Biochemist: The antibody Fv covers a largely helical surface, with an adjoining loop and strand, on a NIPSNAP domain-containing protein from Sphingomonadales.

The target sequence is: MIFLKAEIAINPGHLEAMLELLETRIFPIMETKGRWRLVGCFVQRTGRLNTIVDLWEMDDYADFAATYAAFREQPDYPEIRVLLDTYVETETLTFMEARGGLIARRENDLWT

The starting Fv, numbered sequentially along each chain, is: VH: QVQLVQSGAEVKKPGASVKVSCKGSGYDFTDYYMHWVRQAPGQRLEWIGEINPYWGRTKYNQKFKGRVTLTVDISASTAYMELSSLRSEDTAVYYCARDLFININSALDIWGQGTLVTVSS VL: DVVMTQSPLSLPVTPGEPASISCRSSQSLSFGSLFSYLNWYLQKPGQSPQLLIYGASKRFSGVPDRFSGSGSGTDFTLKISRVEAEDVGVYYCMQHRNRSATFGQGTKVEIK

Predicted complex (target, then binder):
Amino acid sequence: MIFLKAEIAINPGHLEAMLELLETRIFPIMETKGRWRLVGCFVQRTGRLNTIVDLWEMDDYADFAATYAAFREQPDYPEIRVLLDTYVETETLTFMEARGGLIARRENDLWT
Amino acid sequence: QVQLVQSGAEVKKPGASVKVSCKGSGYDFTDYYMHWVRQAPGQRLEWIGEINPYWGRTKYNQKFKGRVTLTVDISASTAYMELSSLRSEDTAVYYCARDLFININSALDIWGQGTLVTVSS
Amino acid sequence: DVVMTQSPLSLPVTPGEPASISCRSSQSLSFGSLFSYLNWYLQKPGQSPQLLIYGASKRFSGVPDRFSGSGSGTDFTLKISRVEAEDVGVYYCMQHRNRSATFGQGTKVEIK
């Protein structure tokens, strides 16, 4: 099990549009086609402002490659690409590994 | 062939609960969100909520939040809708519908046959 | 809450003639110029609803080309260029912005 942190710096005036694009298109694609689990979506209120941070859980690195391929194969990907090129200033992807089973399995949403 | 087959009609008293099942076949059940929609006699369609069948994540129409629970059994390829504290105005046909979320639009391409729930004293 | 208003609520038609159904929302359903959060459904007598149009103007697979959708913002139209007997039923528009759906009142189309 690995985690992906996506730090997405947004061009001025585009934060709300990017959040809508994420909610309506990008997150559902990643969850259904990629089997990525959205842990959280955050807007930074200090540090680099106008920045979205997404935290994802996935089984392994193969899930990333397969999910990205599935996203690029969507019929509306060309239009989404144009929007992303307009909204996103920079994006930093950081892969992380869980330490010693600190992430409990979700058995009835209980921490064990 | 892609199908959604719902459980049979139910008659309930006010204050009871009902649980309607929706079995999907002919497709990968976890690749598509499942929605629930109802239609009271002579009334418009009314959206109840959606569920991601792989993660179990739900979103409800606020009108029903607190009374409705959507669940899935992945191994049975079956979605469930439970509505509690039934009232006479909950008398309706209840539909499950698959979300064709392959592109930018949330479009319900396959619908179950509907389940009549009658609430009468 | 987004209010969806259809007009007319009853539409008697002669076979072979055109029909037009209006749908108005209390809030914009346009995401830039790219797409609209509006779908059209037909419920034939005694049947479950079926998808006709998604994204305001895109015909679903297998839907005859006599059906067309148009509009943006708050005003949308479904047109049937030549009504056939099999087109009778109740037509619903549906908005789905913010992943929360609302249907119009329905327009009953019937042969006069």
């Amino acid at each position: 099990m690995i985690f992906l942190k996506a730090e997405i710096a947004i061009n001025p005036g585009h934060l709300e549009a990017m959040l809508e694009l994420l909610e309506t298109r990008i997150f559902p694609i990643m969850e259904t086609k990629g089997r990525w689990r959205l842990v959280g979506c955050f807007v930074q209120r200090t540090g680099r402002l106008n920045t979205i941070v997404d935290l994802w859980e996935m089984d392994d690195y193969a899930d990333f490659a397969a999910t990205y391929a599935a996203f690029r194969e969507q019929p509306d990907y060309p239009e989404i690409r144009v929007l992303l090129d307009t909204y996103v200033e920079t994006e930093t992807l950081t892969f992380m590994e869980a330490r010693g089973g600190l992430i409990a399995r979700r058995e009835n949403d209980l921490w064990t | 062939q892609v199908q959604l087959v719902q459980s049979g009609a139910e008659v309930k008293k006010p204050g009871a609960s009902v649980k309607v099942s929706c079995k999907g076949s002919g497709y990968d059940f976890t690749d598509y969100y499942m929605h629930w929609v109802r239609q009271a006699p002579g009334q418009r369609l009314e959206w109840i909520g959606e569920i991601n069948p792989y993660w179990g994540r739900t979103k409800y129409n606020q009108k029903f939040k607190g009374r409705v629970t959507l669940t899935v059994d992945i191994s049975a390829s079956t979605a469930y809708m439970e509505l509690s504290s039934l009232r006479s105005e909950d008398t309706a046909v209840y539909y499950c519908a698959r979300d064709l979320f392959i592109n930018i639009n949330s479009a319900l391409d396959i619908w179950g046959q509907g389940t009549l729930v009658t609430v009468s004293s | 809450d987004v209010v969806m208003t259809q007009s007319p609520l009853s539409l008697p038609v002669t076979p072979g003639e055109p029909a037009s159904i209006s749908c108005r929302s209390s809030q914009s359903l346009s995401f830039g110029s790219l797409f609209s959060y509006l779908n059209w459904y037909l419920q034939k007598p005694g049947q479950s609803p079926q998808l006709l149009i998604y994204g305001a103007s895109k015909r679903f697979s297998g839907v005859p080309d006599r059906f067309s959708g148009s509009g943006s913002g708050t005003d949308f139209t479904l047109k049937i260029s030549r009504v056939e007997a099999e087109d009778v039923g109740v037509y619903y528009c549906m908005q789905h912005r913010n992943r929360s759906a609302t249907f119009g009142q329905g327009t009953k189309v019937e042969i006069k």

How do they meet?

Structural biologist: All structures and binding effects here are predictions, and none is measured. Heavy-chain Trp55 and Arg57 engage the region around target Glu31 and Trp36, while CDR-H3 reaches target Arg25 and Pro28. Light-chain Phe31 rests against target Leu21 and Leu83, and light-chain Arg97 pairs with target Glu20.

Biochemist: Is binding better after heavy-chain Phe101Leu and light-chain Asn98Gln, or not?

Structural biologist: Better, yes, as modelled. Heavy-chain residue 101 trades packing against target Pro28 for Thr32. The longer light-chain amide lies against target Glu20 and hydrogen-bonds to Glu23, which asparagine only grazes. Either mutation could be responsible, and both enter the parent sequence, our running best.

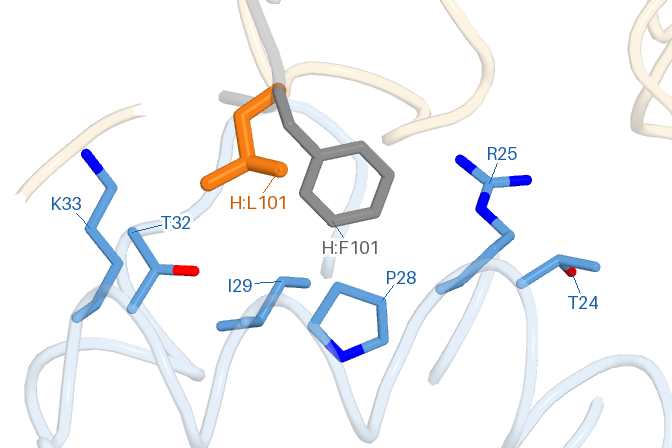
Heavy-chain Phe101Leu near target Pro28 and Thr32, with the old side chain gray, the new one orange and target residues blue. Throughout, dashed lines are the polar contacts of just the one model drawn; the discussion ignores those that don't recur across predictions.

Biochemist: What happens to affinity with heavy-chain Asn105Gln and light-chain Gln98Lys?

Structural biologist: Predicted affinity falls sharply, and no reliable pose emerges. The parent's heavy-chain Asn105 only brushes target Thr24, while light-chain Gln98 bonds to target Glu23. Lysine might seem suited to that acidic neighbor, so the contacts leave this unexplained.

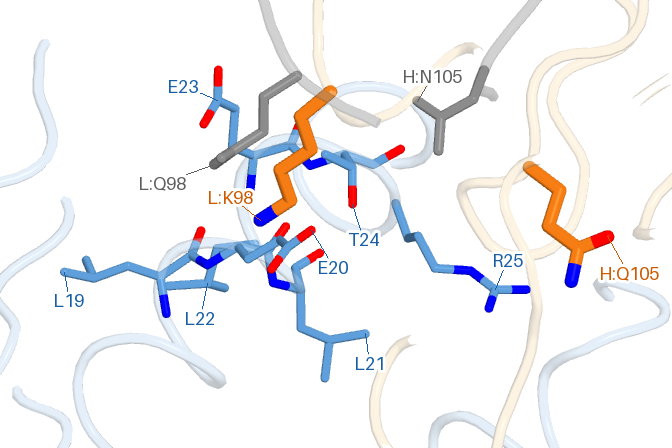
Light-chain Gln98Lys and heavy-chain Asn105Gln overlaid on the parent pose, near target Glu20, Glu23 and Thr24.

Biochemist: Would heavy-chain Ile102Lys with light-chain Tyr37Asn hurt how the binder sticks?

Structural biologist: Yes, it's predicted to hurt badly, leaving the pose uncertain. Light-chain Tyr37 hydrogen-bonds to target Glu20 and lies against Thr24, and asparagine probably cannot reach as far. The heavy-chain lysine, placed near target Arg25, could also contribute.

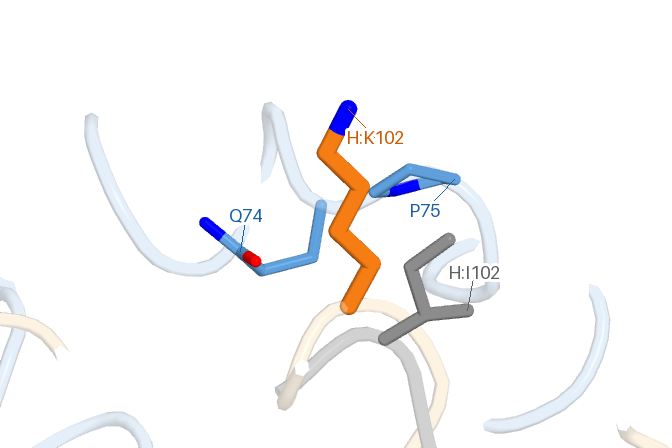
Heavy-chain Ile102Lys overlaid on the parent pose, near target Gln74 and Pro75.

Biochemist: Does heavy-chain Ile104Ser cost us anything in binding?

Structural biologist: Yes, much of the predicted binding is lost, with no dependable pose. Isoleucine packs against target Thr24 and Arg25, and this parent sequence may rely on support that a small, polar serine cannot give.

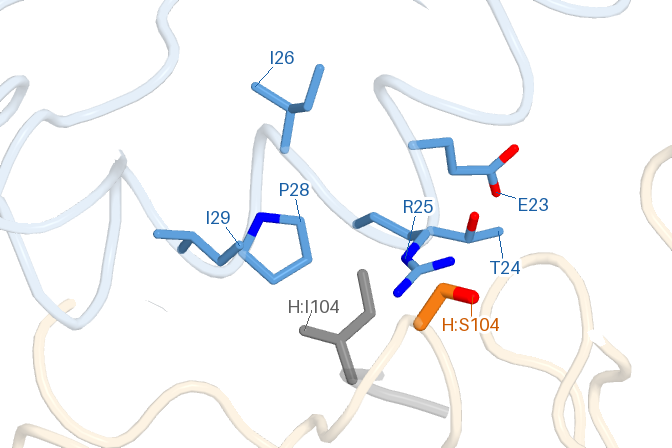
Heavy-chain Ile104Ser overlaid on the parent pose, near target Thr24 and Arg25.

Biochemist: Is binding better after heavy-chain Tyr54Gln and light-chain Arg97Asn?

Structural biologist: No, it's predicted to be far worse, and the binder cannot be placed reliably. The variant removes both a ring lying against target Arg35 and the charge pairing with target Glu20. Either loss could matter.

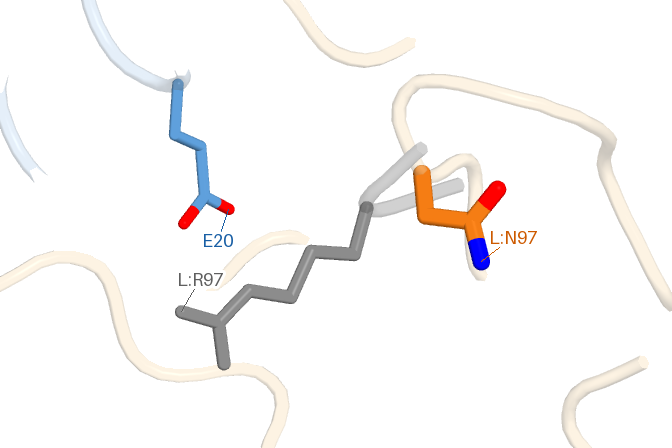
Light-chain Arg97Asn overlaid on the parent pose, beside target Glu20.

Biochemist: What happens to affinity with heavy-chain Ile104Leu and light-chain Arg97Ala?

Structural biologist: Computed affinity drops steeply, with no settled pose. Leucine stays hydrophobic but branches differently, which may alter the fit against target Thr24 and Arg25. Alanine cannot keep the salt bridge to target Glu20, a plausible cause, though not an isolated one.

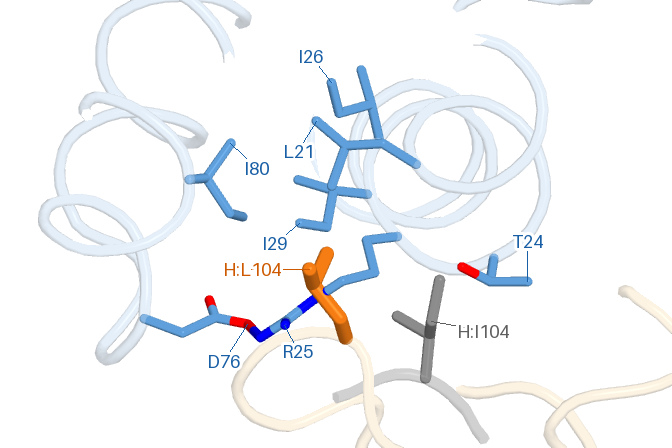
Heavy-chain Ile104Leu overlaid on the parent pose, near target Thr24 and Arg25.

Biochemist: Would heavy-chain Leu101Phe hurt binding?

Structural biologist: Yes, it's expected to hurt greatly. The leucine against target Thr32 is gone, and no trustworthy pose remains to show what phenylalanine does. Leucine therefore appears important in this background, although the starting Fv accommodates the ring.

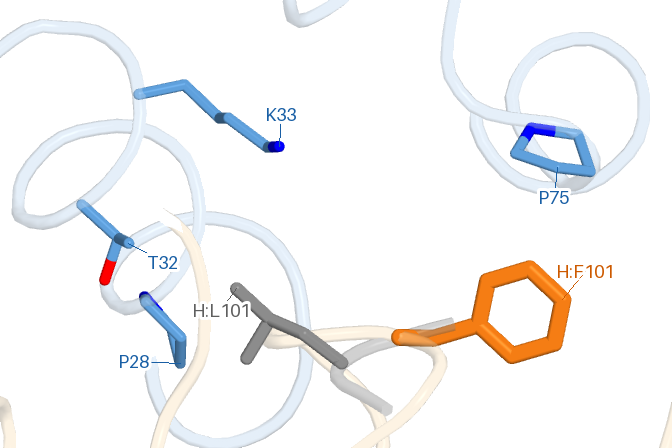
Heavy-chain Leu101Phe near target Pro28, Thr32 and Lys33.

Biochemist: Does heavy-chain Tyr54Arg with heavy-chain Ile104Ser cost us anything?

Structural biologist: No, it gains predicted binding, and both mutations join the parent sequence. Where tyrosine leans on target Arg35, arginine hydrogen-bonds to the backbone of target Glu31, Thr32 and Gly34, despite the nearby like charge. Serine only skims target Arg25, and heavy-chain Thr30 loses its bonds to target Arg35. Since serine alone fares so poorly, arginine seems to compensate, perhaps through those backbone bonds.

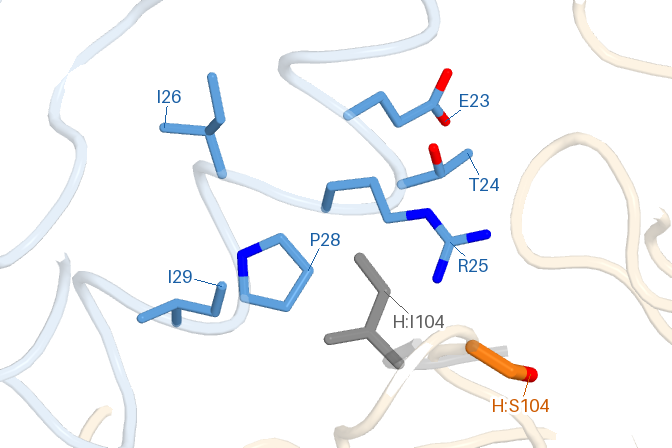
Heavy-chain Ile104Ser near target Thr24, Arg25 and Pro28.

Biochemist: Is binding better after heavy-chain Asp31Leu and Lys59Thr, or not?

Structural biologist: It's worse in the prediction, and the pose shifts. Aspartate's faint contact with target Thr32 and Lys33 goes, as does lysine's salt bridge to target Glu23. Neither replacement engages steadily, and I suspect the bridge is the greater loss.

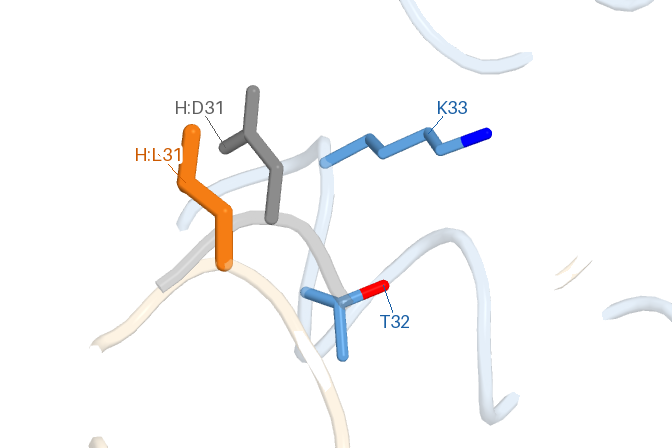
Heavy-chain Asp31Leu near target Thr32 and Lys33.

Biochemist: What happens to affinity when heavy-chain Trp55Gln and Arg57Leu are introduced?

Structural biologist: Modelled affinity falls a long way. Tryptophan spreads over target Glu31 and Arg35 through Arg37, while arginine pairs with target Glu31 and bonds to the Leu38 backbone. Without them the binder sits differently, with glutamine bonding to target Glu73 and leucine against target Arg35 and Ala66. The original pair probably anchors the pose.

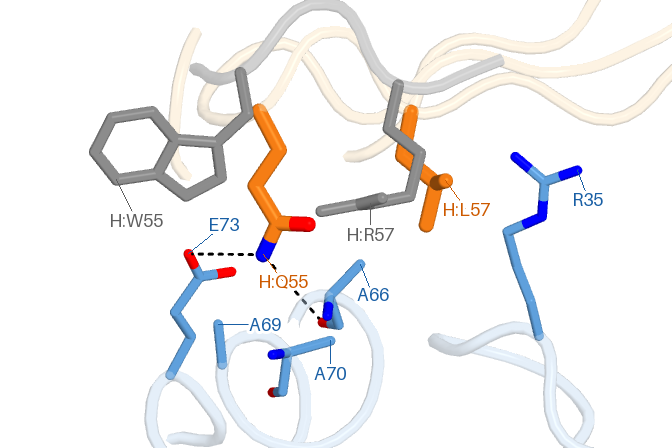
Heavy-chain Trp55Gln and Arg57Leu near target Arg35, Ala66 and Glu73, with the parent overlaid on the variant's pose.

Biochemist: Would heavy-chain Trp55Asp and Arg57Phe hurt how it sticks?

Structural biologist: Yes, it's predicted to hurt severely, with no convincing pose. The broad tryptophan face and the salt bridge to target Glu31 are again removed, and aspartate may also repel that glutamate.

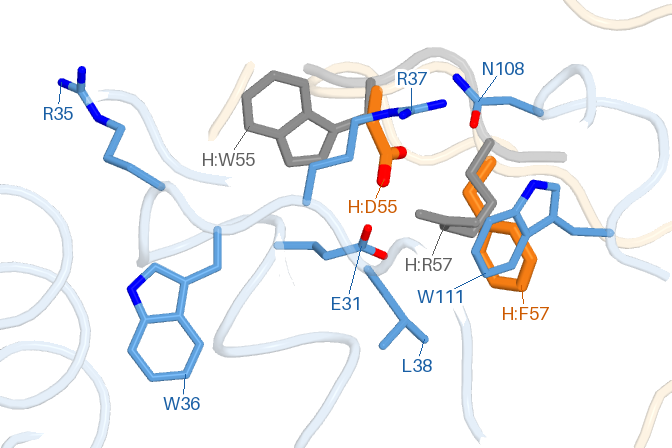
Heavy-chain Trp55Asp and Arg57Phe overlaid on the parent pose, near target Glu31, Trp36 and Arg37.

Biochemist: Do heavy-chain Trp55Phe and light-chain Gln98Leu cost us anything?

Structural biologist: No real cost; predicted binding holds, and the parent sequence stays. Phenylalanine covers the same residues as tryptophan but lacks its bond to the target Trp36 backbone. Leucine sits more closely than glutamine against target Glu20 and Glu23, and its backbone bonds to target Thr24. Aromatic packing may suffice, unless one mutation offsets the other.

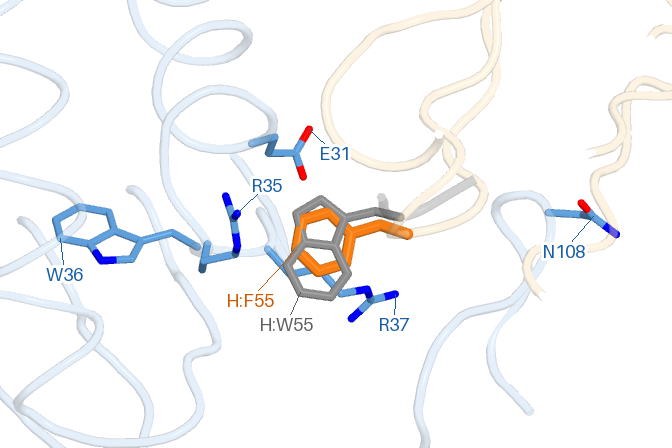
Heavy-chain Trp55Phe near target Glu31, Arg35, Trp36 and Arg37.

Biochemist: Is binding better after heavy-chain Asn103Tyr, or not?

Structural biologist: Better, yes, by prediction, so it enters the parent sequence. Asparagine hardly reaches target Arg25 and Asp76. Tyrosine lies along target Pro75, Asp76 and Glu79, hydrogen-bonding to Glu79 and the Pro75 backbone, while its own backbone bonds to Asp76. A large ring with a polar tip seems to suit this acidic patch. Elsewhere, light-chain Phe35 exchanges target Arg25 for Ile80, and light-chain Tyr37 loses its bond to target Glu20.

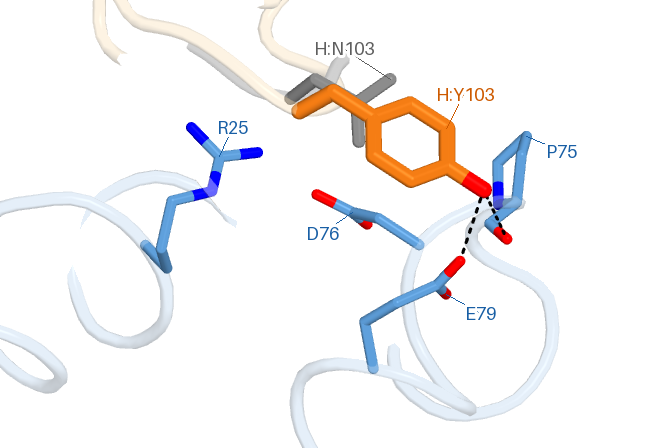
Heavy-chain Asn103Tyr near target Pro75, Asp76 and Glu79.

Biochemist: What happens to affinity with heavy-chain Leu100Trp and light-chain Phe31Asp?

Structural biologist: Expected affinity falls heavily. Phenylalanine covers a mostly hydrophobic patch including target Ala17, Leu21, Leu83 and Tyr87. Aspartate instead forms a salt bridge with target Arg25, probably a poor exchange. Tryptophan finds no stable contact where leucine grazes target Lys33, and may share the blame.

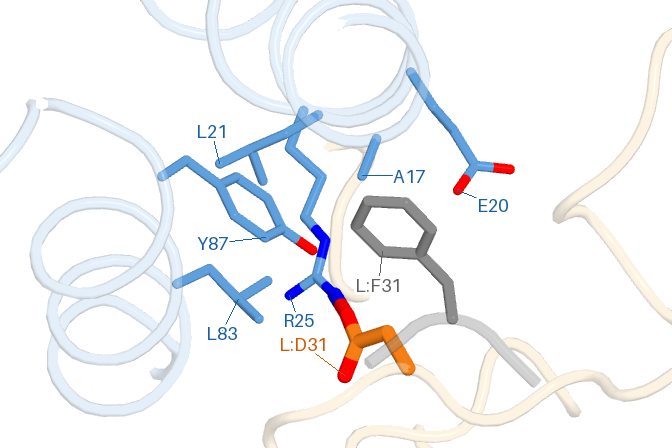
Light-chain Phe31Asp near target Leu21, Arg25, Leu83 and Tyr87.

Biochemist: Would heavy-chain Asn105Tyr and light-chain Arg97Pro hurt binding?

Structural biologist: Yes, it's predicted to hurt a great deal. Asparagine's hydrogen bond to target Arg25 gives way to a glancing tyrosine contact. Proline loses the salt bridge to target Glu20 and might also distort its loop.

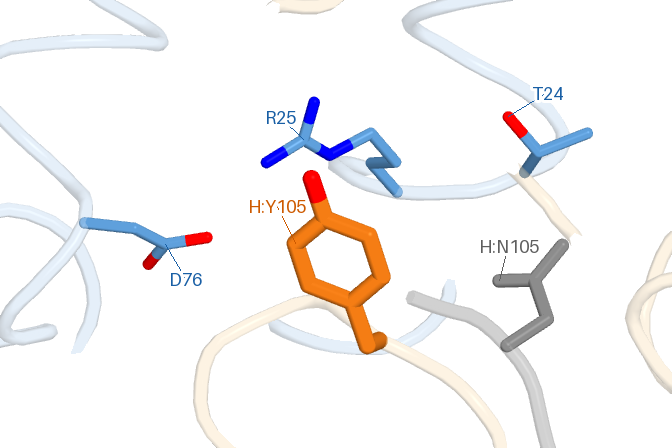
Heavy-chain Asn105Tyr near target Thr24, Arg25 and Asp76.

Biochemist: Does heavy-chain Leu101Phe cost us anything in the current parent sequence?

Structural biologist: No cost here; computed binding is about the same, and leucine stays. Both side chains meet target Pro28. Phenylalanine adds target Ile29, and its backbone bonds to target Lys33 instead of Arg25. The earlier penalty apparently depends on the surrounding sequence.

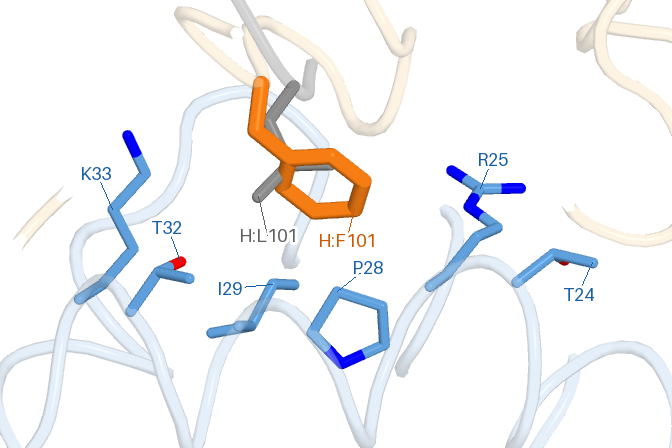
Heavy-chain Leu101Phe near target Arg25, Pro28, Ile29 and Lys33.

Biochemist: Is binding better after heavy-chain Ile102Pro and light-chain Arg97His?

Structural biologist: No, it's modelled as much worse. Proline swaps isoleucine's packing against target Pro75 and Asp76 for Ile29 and Gln74, with a backbone bond to target Arg25. Histidine, usually uncharged, hydrogen-bonds to target Glu20 without the salt bridge. A reshaped loop, the lost charge or both could explain it.

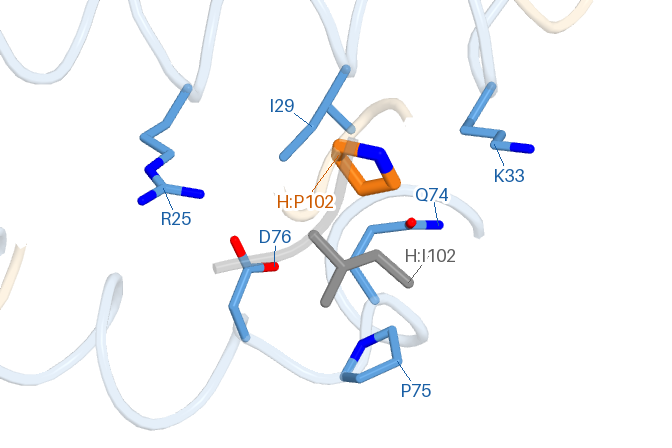
Heavy-chain Ile102Pro near target Ile29, Gln74, Pro75 and Asp76.

Biochemist: Which variant ranks highest overall?

Structural biologist: The one carrying heavy-chain Tyr54Arg, Phe101Leu, Asn103Tyr and Ile104Ser with light-chain Asn98Gln. It is predicted to bind far better than the start, with a confidently modelled interface.

Its sequence is: VH: QVQLVQSGAEVKKPGASVKVSCKGSGYDFTDYYMHWVRQAPGQRLEWIGEINPRWGRTKYNQKFKGRVTLTVDISASTAYMELSSLRSEDTAVYYCARDLLIYSNSALDIWGQGTLVTVSS VL: DVVMTQSPLSLPVTPGEPASISCRSSQSLSFGSLFSYLNWYLQKPGQSPQLLIYGASKRFSGVPDRFSGSGSGTDFTLKISRVEAEDVGVYYCMQHRQRSATFGQGTKVEIK

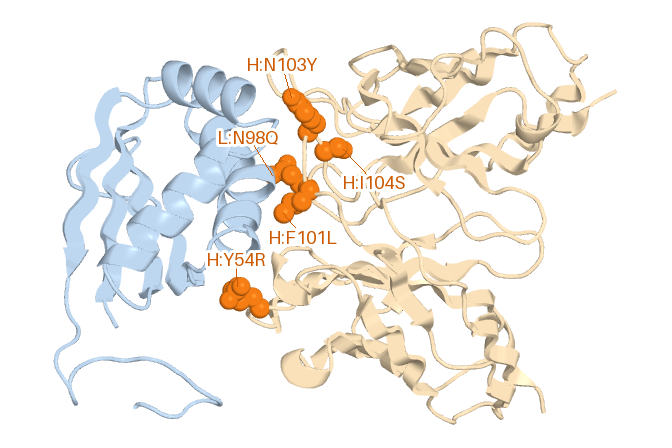
The whole final complex, with the target pale blue, the binder pale orange and side chains that differ from the start as orange spheres.

Biochemist: So what does this target want from a binder?

Structural biologist: The predictions favor aromatic rings on separate patches: light-chain Phe31 on the hydrophobic surface around target Leu21 and Leu83, tryptophan or perhaps phenylalanine at heavy-chain 55 beside target Trp36, and heavy-chain Tyr103 along target Pro75, Asp76 and Glu79. They also favor positive partners for the target's glutamates: light-chain Arg97 for Glu20, heavy-chain Lys59 for Glu23 and heavy-chain Arg57 for Glu31.

Heavy-chain 101 accepts leucine or phenylalanine in the best background, with leucine the safer choice, and serine at heavy-chain 104 is favored only alongside heavy-chain Arg54. The predictions argue against removing those salt bridges or putting small polar residues at heavy-chain 55 or light-chain 31 and 37, though these warnings rest on paired mutations, so each position's share remains uncertain.